Engineer: The target is general secretion pathway protein G, a pseudopilin of the bacterial type II secretion system.

Its sequence is: MAKGDIKAIAAALDMYKLDNFAYPSTQQGLEALVKKPTGNPQPKNWNKDGYLKKLPVDPWGNPYQYLAPGTKGPFDLYSLGADGKEGGSDNDADIGNWDN

The starting antibody Fv is: VH: QVQLVQSGAEVKKPGSSVKVSCKASGGDFSGYRMHWVRQAPGQGLEYLGYIIPFLDETNYNEKFKGRVTITADKSTSTAYMELSSLRSEDTAVYYCARPSDNRLRPGLYYWGQGTMVTVSS VL: DVVMTQSPLSLPVTLGQPASISCRSSQSLVSSVGNTFLYWFQQRPGQSPRRLIYKLSNRDSGVPDRFSGSGSGTDFTLKISRVEAEDVGVYYCMQTIQLPYTFGQGTKLEIK

Predicted complex (target, then binder):
Amino acid sequence: MAKGDIKAIAAALDMYKLDNFAYPSTQQGLEALVKKPTGNPQPKNWNKDGYLKKLPVDPWGNPYQYLAPGTKGPFDLYSLGADGKEGGSDNDADIGNWDN
Amino acid sequence: QVQLVQSGAEVKKPGSSVKVSCKASGGDFSGYRMHWVRQAPGQGLEYLGYIIPFLDETNYNEKFKGRVTITADKSTSTAYMELSSLRSEDTAVYYCARPSDNRLRPGLYYWGQGTMVTVSS
Amino acid sequence: DVVMTQSPLSLPVTLGQPASISCRSSQSLVSSVGNTFLYWFQQRPGQSPRRLIYKLSNRDSGVPDRFSGSGSGTDFTLKISRVEAEDVGVYYCMQTIQLPYTFGQGTKLEIK
């Protein structure tokens, strides 16, 4: 379920921030949780075991979307839903971390 | 509909400080980033930084680090930007701005009306 | 910082004719999942900026369809298919792929 993945990824992001004093940037992406990223902000204390074994995909086979900085809260983390397009309506709306 | 209303124009001497307010209405103030951008007369737009009011978390453009302080008062839904050690080149219109409520449409969407800050001796 | 370079800086246009504004970034604005974090703003004389386009090519609500955005990872274009009198102002591109957010220098559109 996408909500479970989003919670797991968000927890990994929080651990990344605890170690490195910043979330990965939008440029660095969620890949920073699996492999030490290059570029800014530089992760000074990146956990050598990583923060996730692999990046999950959403139930529709699409990568989860990540923005830092985003719009609400410390980052935006979401699934595009069944249509794979941004801005779905009602039951096709994107699923994200904004309901913490 | 979100509305951002800023404090009035200010005239300041070099070396002093200015604090501009930005009061938000019609939306969720505490969860959304409030950004600050300035525009010198006849010039382009320059990013200063942001605050996430709920977390009291800030980020500043390194160009202004040490001189800019961004704060928020959640109880009044008001963000503040303070710029210290003013110089004549700090003369500009200062804007607050934030994203729309639609997190799928990131970036800056709602803008305050701007606050003219004039630094002259 | 990501440098955003606009051209032209001044764009006189005859009413009813098309206009095209170019923006170039010093690095890719495309995220690892394929989104392009490029935006266009219009600033009419004496007003705050107004967003026209978000994420490369998406028009905001209420923006006339004569405005369109396109581009690649570092080269972007805002087009106005038929310029109207109310289009006078300065146009800015902006990126949000990383902090600080940065803007192009602006393109002043004038009716000649």

Where is its site?

Analyst: The Fv covers the target loop from P69 to P74, the neighboring strands, and loops around T26 and E86. Every structure and outcome here is a computed prediction, and none comes from an experiment. Numbering runs sequentially along each chain. Antibody residues carry a VH or VL label, and unlabelled ones belong to the target. Each mutant is compared with the reference, the best design so far.

Engineer: What does VH P99V do in CDR-H3?

Analyst: Predicted binding is reduced. The proline rests against T71, and the valine mutant has no reliable modelled pose. Proline restricts the backbone, so it may also help shape the loop.

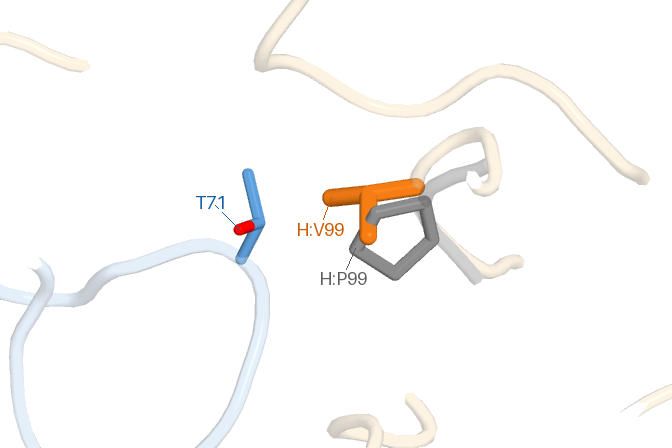
VH P99V is shown near target T71, with the old side chain gray, the new one orange and the target blue. Only one of the repeated predictions is pictured each time, with dashes for its possible hydrogen bonds; the discussion ignores those that don't recur across predictions.

Engineer: And VH G31E/E57D with VL N35Y?

Analyst: This mutant underperforms in silico. In the reference, VH G31 makes a backbone hydrogen bond with G73, VH E57 forms a salt bridge with K17, and VL N35 hydrogen-bonds to Q65 and E86. Any swap could disturb this polar network, but the mutant's placement is too uncertain to say which.

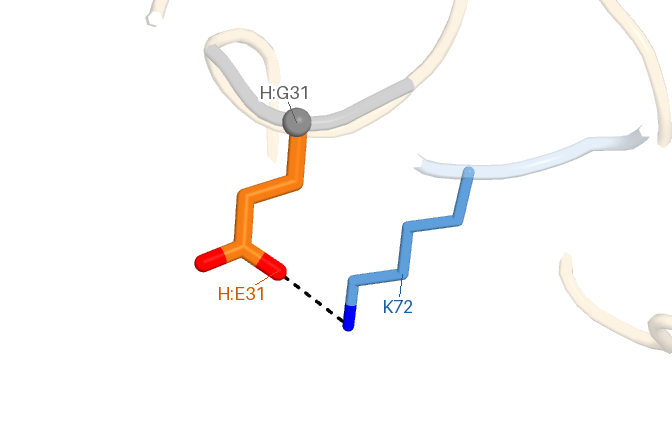
VH G31E is shown beside target K72.

Engineer: How about VH L55F with VL L99E?

Analyst: It is expected to be a weaker binder. The leucines lie against P74 and P69 respectively, and no convincing complex emerges without them. A charge beside nonpolar P69 may be costly, or phenylalanine may be too bulky.

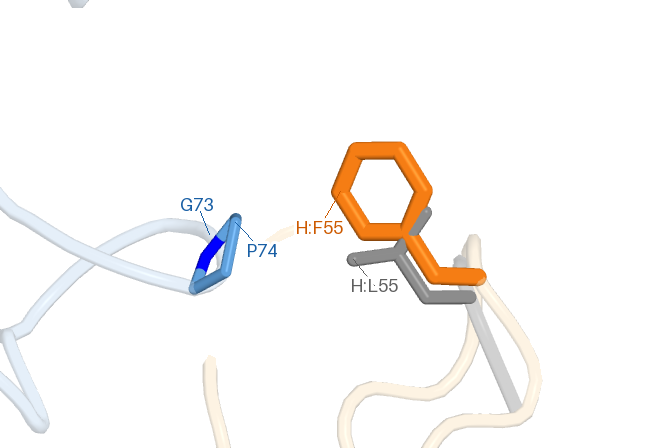
VH L55F appears with target G73 and P74.

Engineer: What about VL S32D in CDR-L1?

Analyst: Computed binding goes down. The serine only grazes G29, and the aspartate cannot be placed reliably. Repulsion from nearby E31 is possible, but the contacts don't establish it.

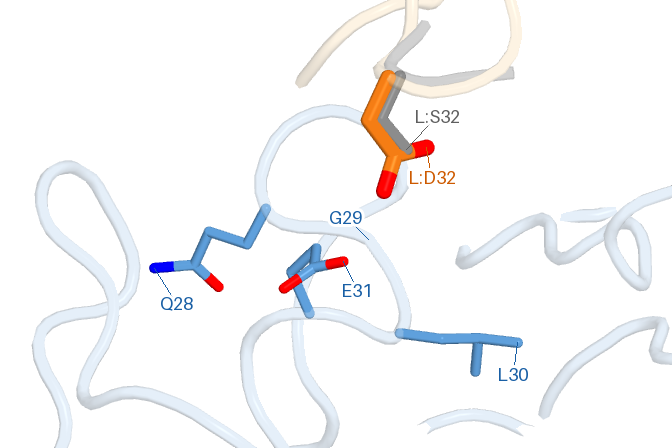
VL S32D is shown with target Q28 through E31.

Engineer: And VH D28A in CDR-H1?

Analyst: The swap is predicted to impair binding. Alanine cannot keep the aspartate's salt bridge with K72. That is a plausible cause, though the mutant yields no dependable pose to check.

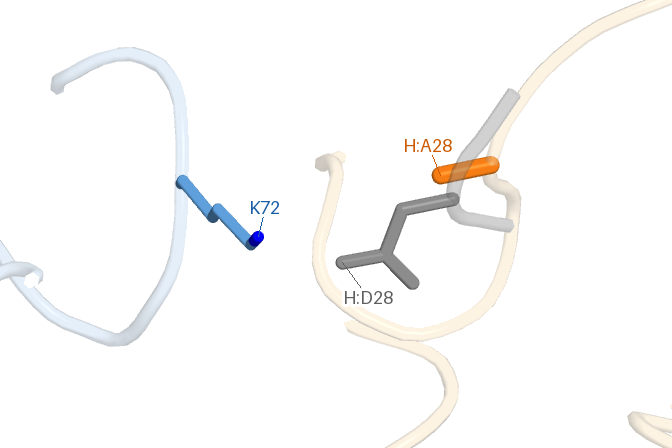
VH D28A appears beside target K72.

Engineer: What happens with VH I52N in CDR-H2?

Analyst: Predicted binding is essentially unchanged, so the start remains the reference. Isoleucine sits against G73, whereas asparagine only brushes G73 and P74. Hydrogen bonds from VH G31 to G73 and VH R33 to P74 disappear, as does the K17 salt bridge. The contacts don't explain why this is tolerated.

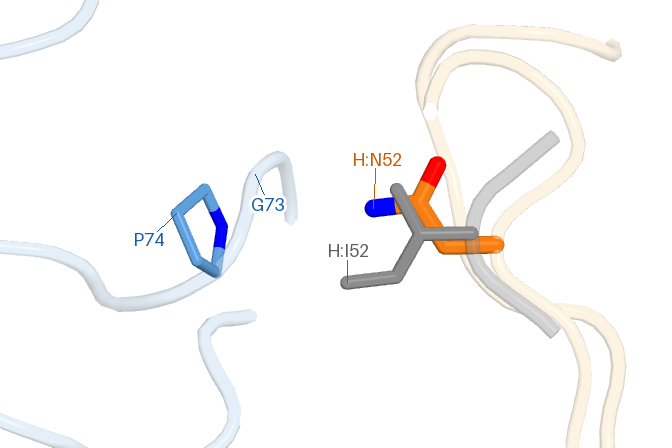
VH I52N is shown with target G73 and P74.

Engineer: How does VH Y32L/I52L with VL S31D fare?

Analyst: Computed binding stays about level, and the swaps are dropped. The leucines preserve contact with T71, K72 and G73, while VL D31 stays peripheral. VH Y50 gains P69 and VH R103 gains D76, perhaps offsetting losses that include the K17 salt bridge and the bond from VL N35 to E86.

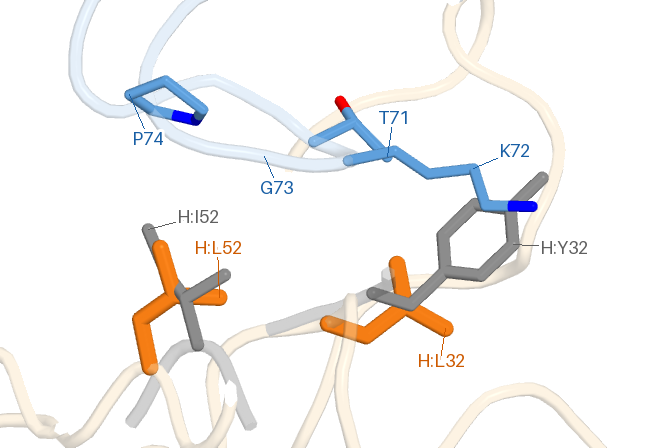
VH Y32L/I52L appears alongside target T71 through P74.

Engineer: And VH L55P with VL Y101W?

Analyst: Predicted binding is improved, and this becomes the reference. VH P55 gives up the leucine's contact with P74. In CDR-L3, tryptophan meets P69 as tyrosine does, and VH Y50 joins it there. Aromatic faces suit proline rings, so better enclosure of P69 may be the reason, although neither swap is tested alone.

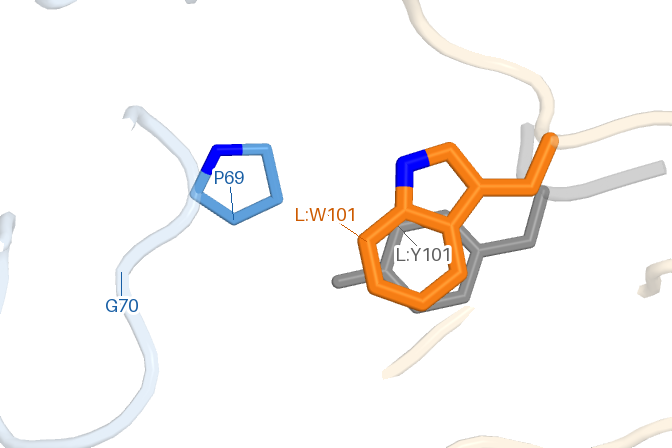
VL Y101W is shown with target P69 and G70.

Engineer: What does VH R103L do in CDR-H3?

Analyst: It performs about the same in silico and is not kept. Leucine retains the arginine's contact with W98 and adds T71 and K72. The positive charge appears dispensable in this background.

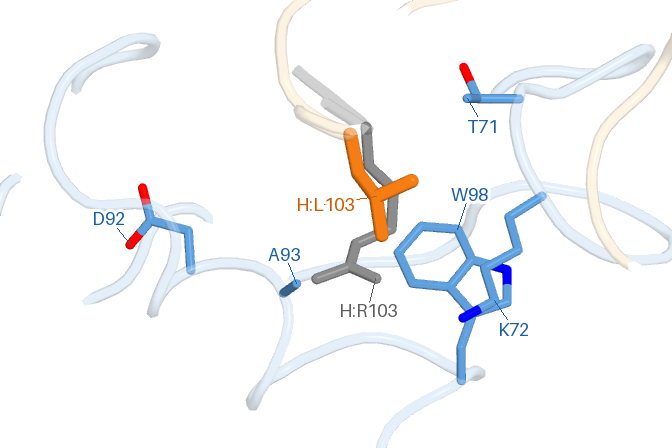
VH R103L appears among target T71, K72, D92, A93 and W98.

Engineer: And VH R105L, in the same loop?

Analyst: Computed binding goes down sharply. The arginine only skims G88 and S89, yet the mutant has no trustworthy pose. Such light contact doesn't explain the drop; the arginine might support the loop's shape.

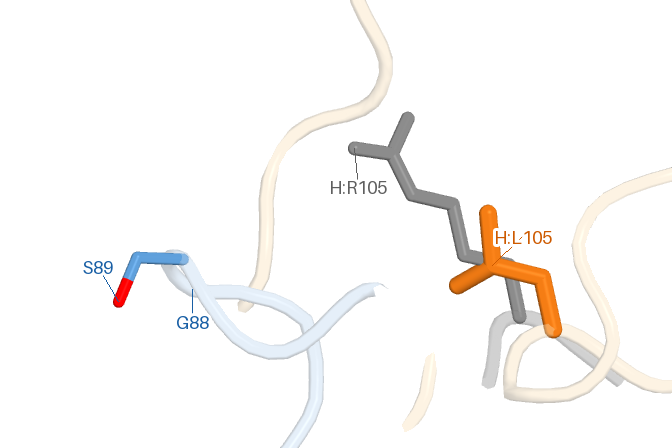
VH R105L is shown near target G88 and S89.

Engineer: What about VH Y50F with VL L99I/W101P?

Analyst: This is expected to be a far weaker binder. All the replaced residues touch P69, and the mutant's position is unresolved. Exchanging a broad tryptophan ring for proline could dismantle that enclosure, but the subtler swaps may contribute too.

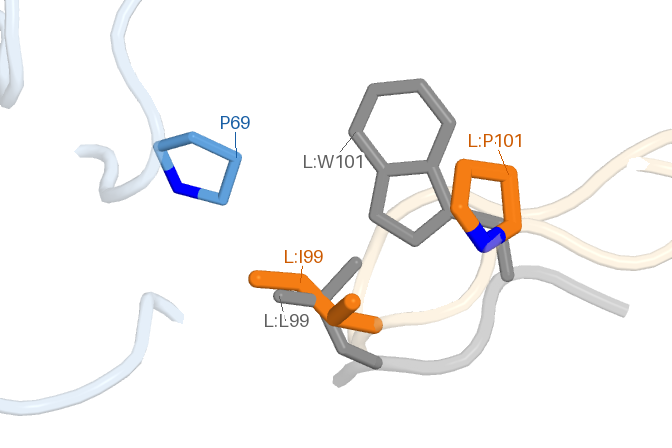
VL L99I/W101P appears with target P69.

Engineer: How about VH Y32H/L104Y with VL F37Y?

Analyst: It outperforms the reference in silico and replaces it. VH L104 touches Y78, E86 and N91; the tyrosine covers Y78, E86, G87 and D94 and hydrogen-bonds to D94. A ring with a polar tip plausibly suits this partly acidic patch, though the swaps share the credit. VL Y37 keeps the phenylalanine's contacts with T26 and L67, and VL S28 gains a hydrogen bond to Q27. Meanwhile, VH H32 lacks the tyrosine's steady contact with T71 and K72, and the VH D28 salt bridge is lost.

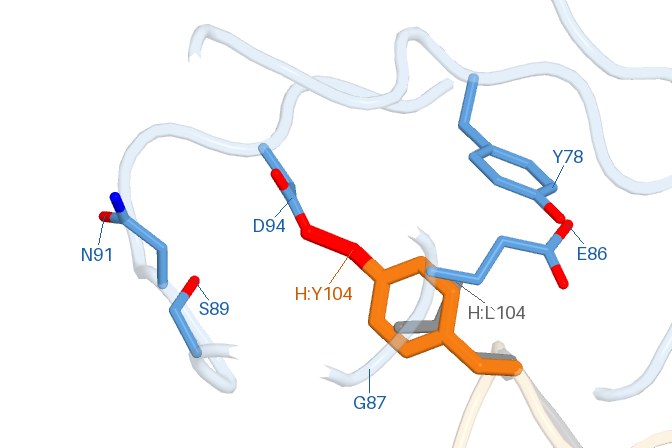
VH L104Y is shown with target Y78, E86, G87, N91 and D94.

Engineer: And VH R103K with VL T96Y?

Analyst: Predicted binding is greatly reduced. Lysine still touches W98 but lacks the salt bridge to D99 that arginine makes in this reference. VL T96 lightly touches T26, while the tyrosine finds no steady partner. Contacts with P69, P74 and Q27 also fall away elsewhere. Since leucine is tolerated at VH 103 earlier, the bulky tyrosine is a suspect, but an unproven one.

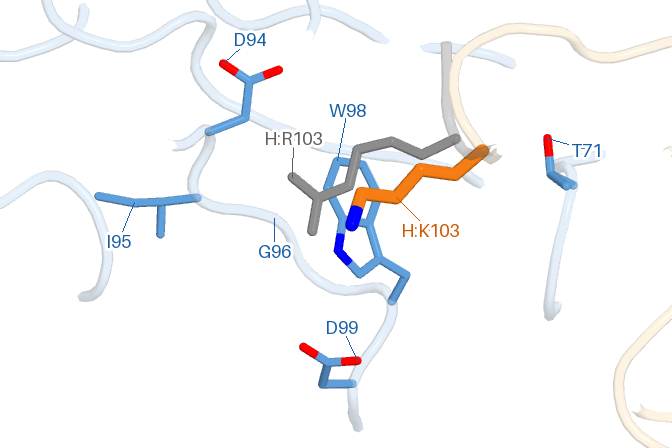
VH R103K appears near target T71, D94, W98 and D99.

Engineer: What does VH I52L do alone?

Analyst: It underperforms in silico. Leucine keeps G73 and P74 but loses P69, as does VL W101, and the K17 salt bridge breaks. New polar contacts elsewhere apparently don't compensate. Isoleucine's branching may fit this reference better, although leucine is tolerated in the earlier combination.

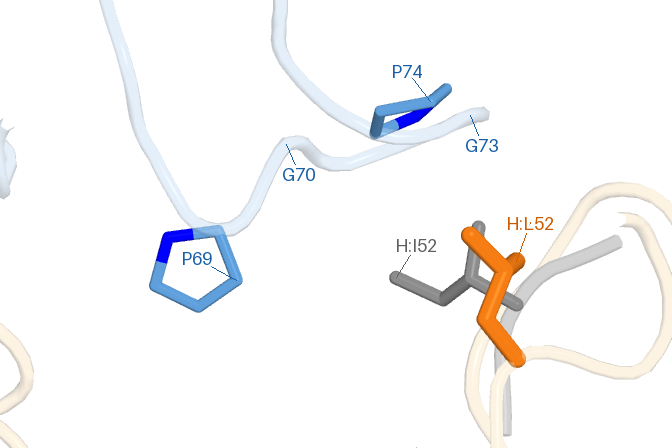
VH I52L is shown with target P69, G70, G73 and P74.

Engineer: And VH I52N/E57D?

Analyst: The pair is predicted to impair binding severely. Asparagine hydrogen-bonds to the G73 backbone but gives up the isoleucine's contacts with P69 and P74. Aspartate, shorter than glutamate, scarcely reaches K17. VH I52N is neutral in the starting design, so the cost may come from VH E57D, the changed background, or both.

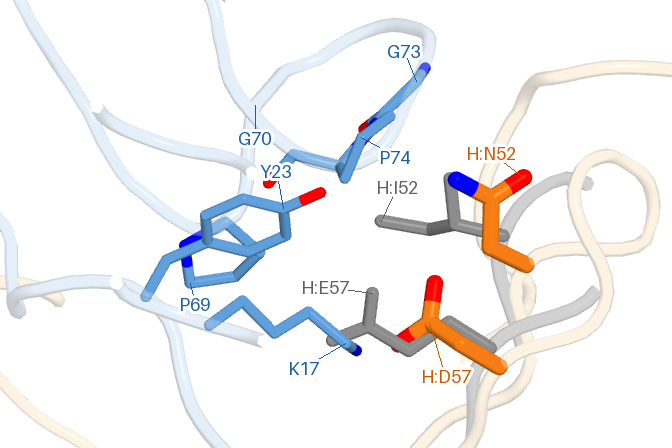
VH I52N/E57D appears with target K17, P69, G73 and P74.

Engineer: How does VH I52L/S100A fare?

Analyst: Computed binding falls steeply. Leucine again loses P69, and the K17 salt bridge goes too. The drop exceeds that of VH I52L alone, suggesting an added cost from VH S100A in CDR-H3. Serine and alanine both merely graze T71, so their contacts leave this unexplained.

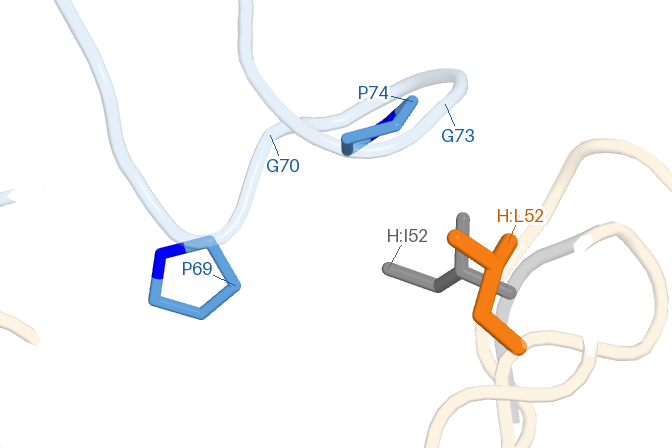
VH I52L is shown beside target P69, G70, G73 and P74.

Engineer: What about VH R33N in CDR-H1?

Analyst: It is predicted to improve binding and becomes the reference. Just before the swap, arginine hydrogen-bonds to the T71 backbone and leans on K72. Asparagine bonds to the backbones of G70 and G73 and nestles against G73, while its own backbone pairs with that of T71. A short, neutral amide probably fits this exposed backbone better and avoids placing a positive charge beside K72.

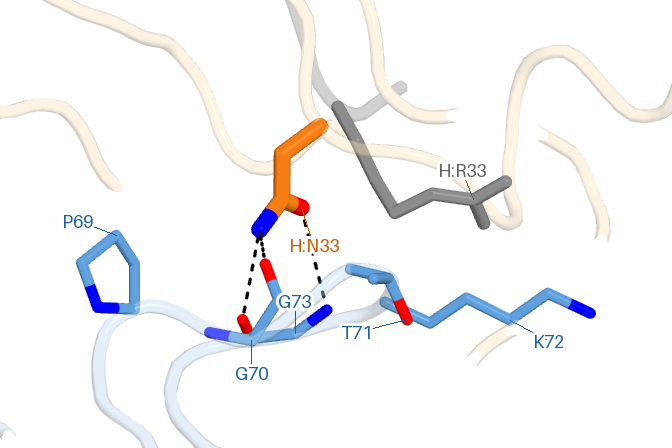
VH R33N appears alongside target P69 through G73.

Engineer: Which design is best overall?

Analyst: The one carrying VH Y32H/R33N/L55P/L104Y and VL F37Y/Y101W. It is expected to be a much stronger binder than the start, and its interface is modelled with confidence.

Its sequence is: VH: QVQLVQSGAEVKKPGSSVKVSCKASGGDFSGHNMHWVRQAPGQGLEYLGYIIPFPDETNYNEKFKGRVTITADKSTSTAYMELSSLRSEDTAVYYCARPSDNRYRPGLYYWGQGTMVTVSS VL: DVVMTQSPLSLPVTLGQPASISCRSSQSLVSSVGNTYLYWFQQRPGQSPRRLIYKLSNRDSGVPDRFSGSGSGTDFTLKISRVEAEDVGVYYCMQTIQLPWTFGQGTKLEIK

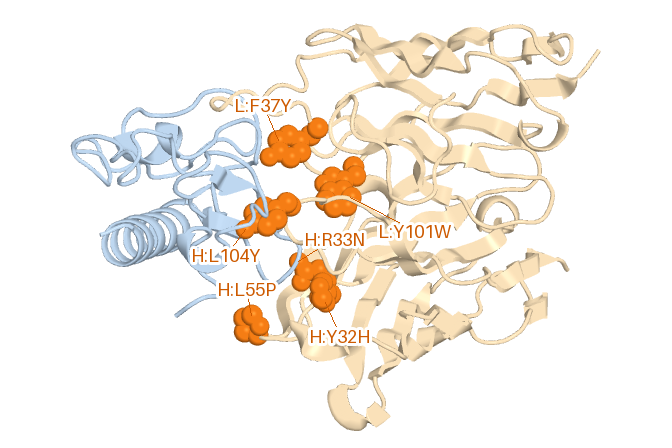
The final complex shows the target in pale blue and the binder in pale orange, with side chains that differ from the start as orange spheres.

Engineer: So what does this target want from a binder?

Analyst: The predictions favor a close fit around the loop from P69 to P74. That means a small amide at VH 33 to bond with its backbone, isoleucine at VH 52, proline at VH 99, and nonpolar surfaces from VH Y50, VL L99 and VL W101 around P69. The favored design also sets tyrosine at VH 104 against Y78 and D94, and at VL 37 against T26 and L67, though these come from a combined mutant. Complementary charges flank them, with VH E57 meeting K17 and VL K55 meeting E86.

The predictions argue against acid at VL 32, alanine at VH 28 and leucine at VH 105, and probably against losing the serine at VH 100, so even lightly contacting residues deserve care. With less certainty, they disfavor charge or loss of aromatic surface beside P69, a shorter acid at VH 57, and bulk at VL 96.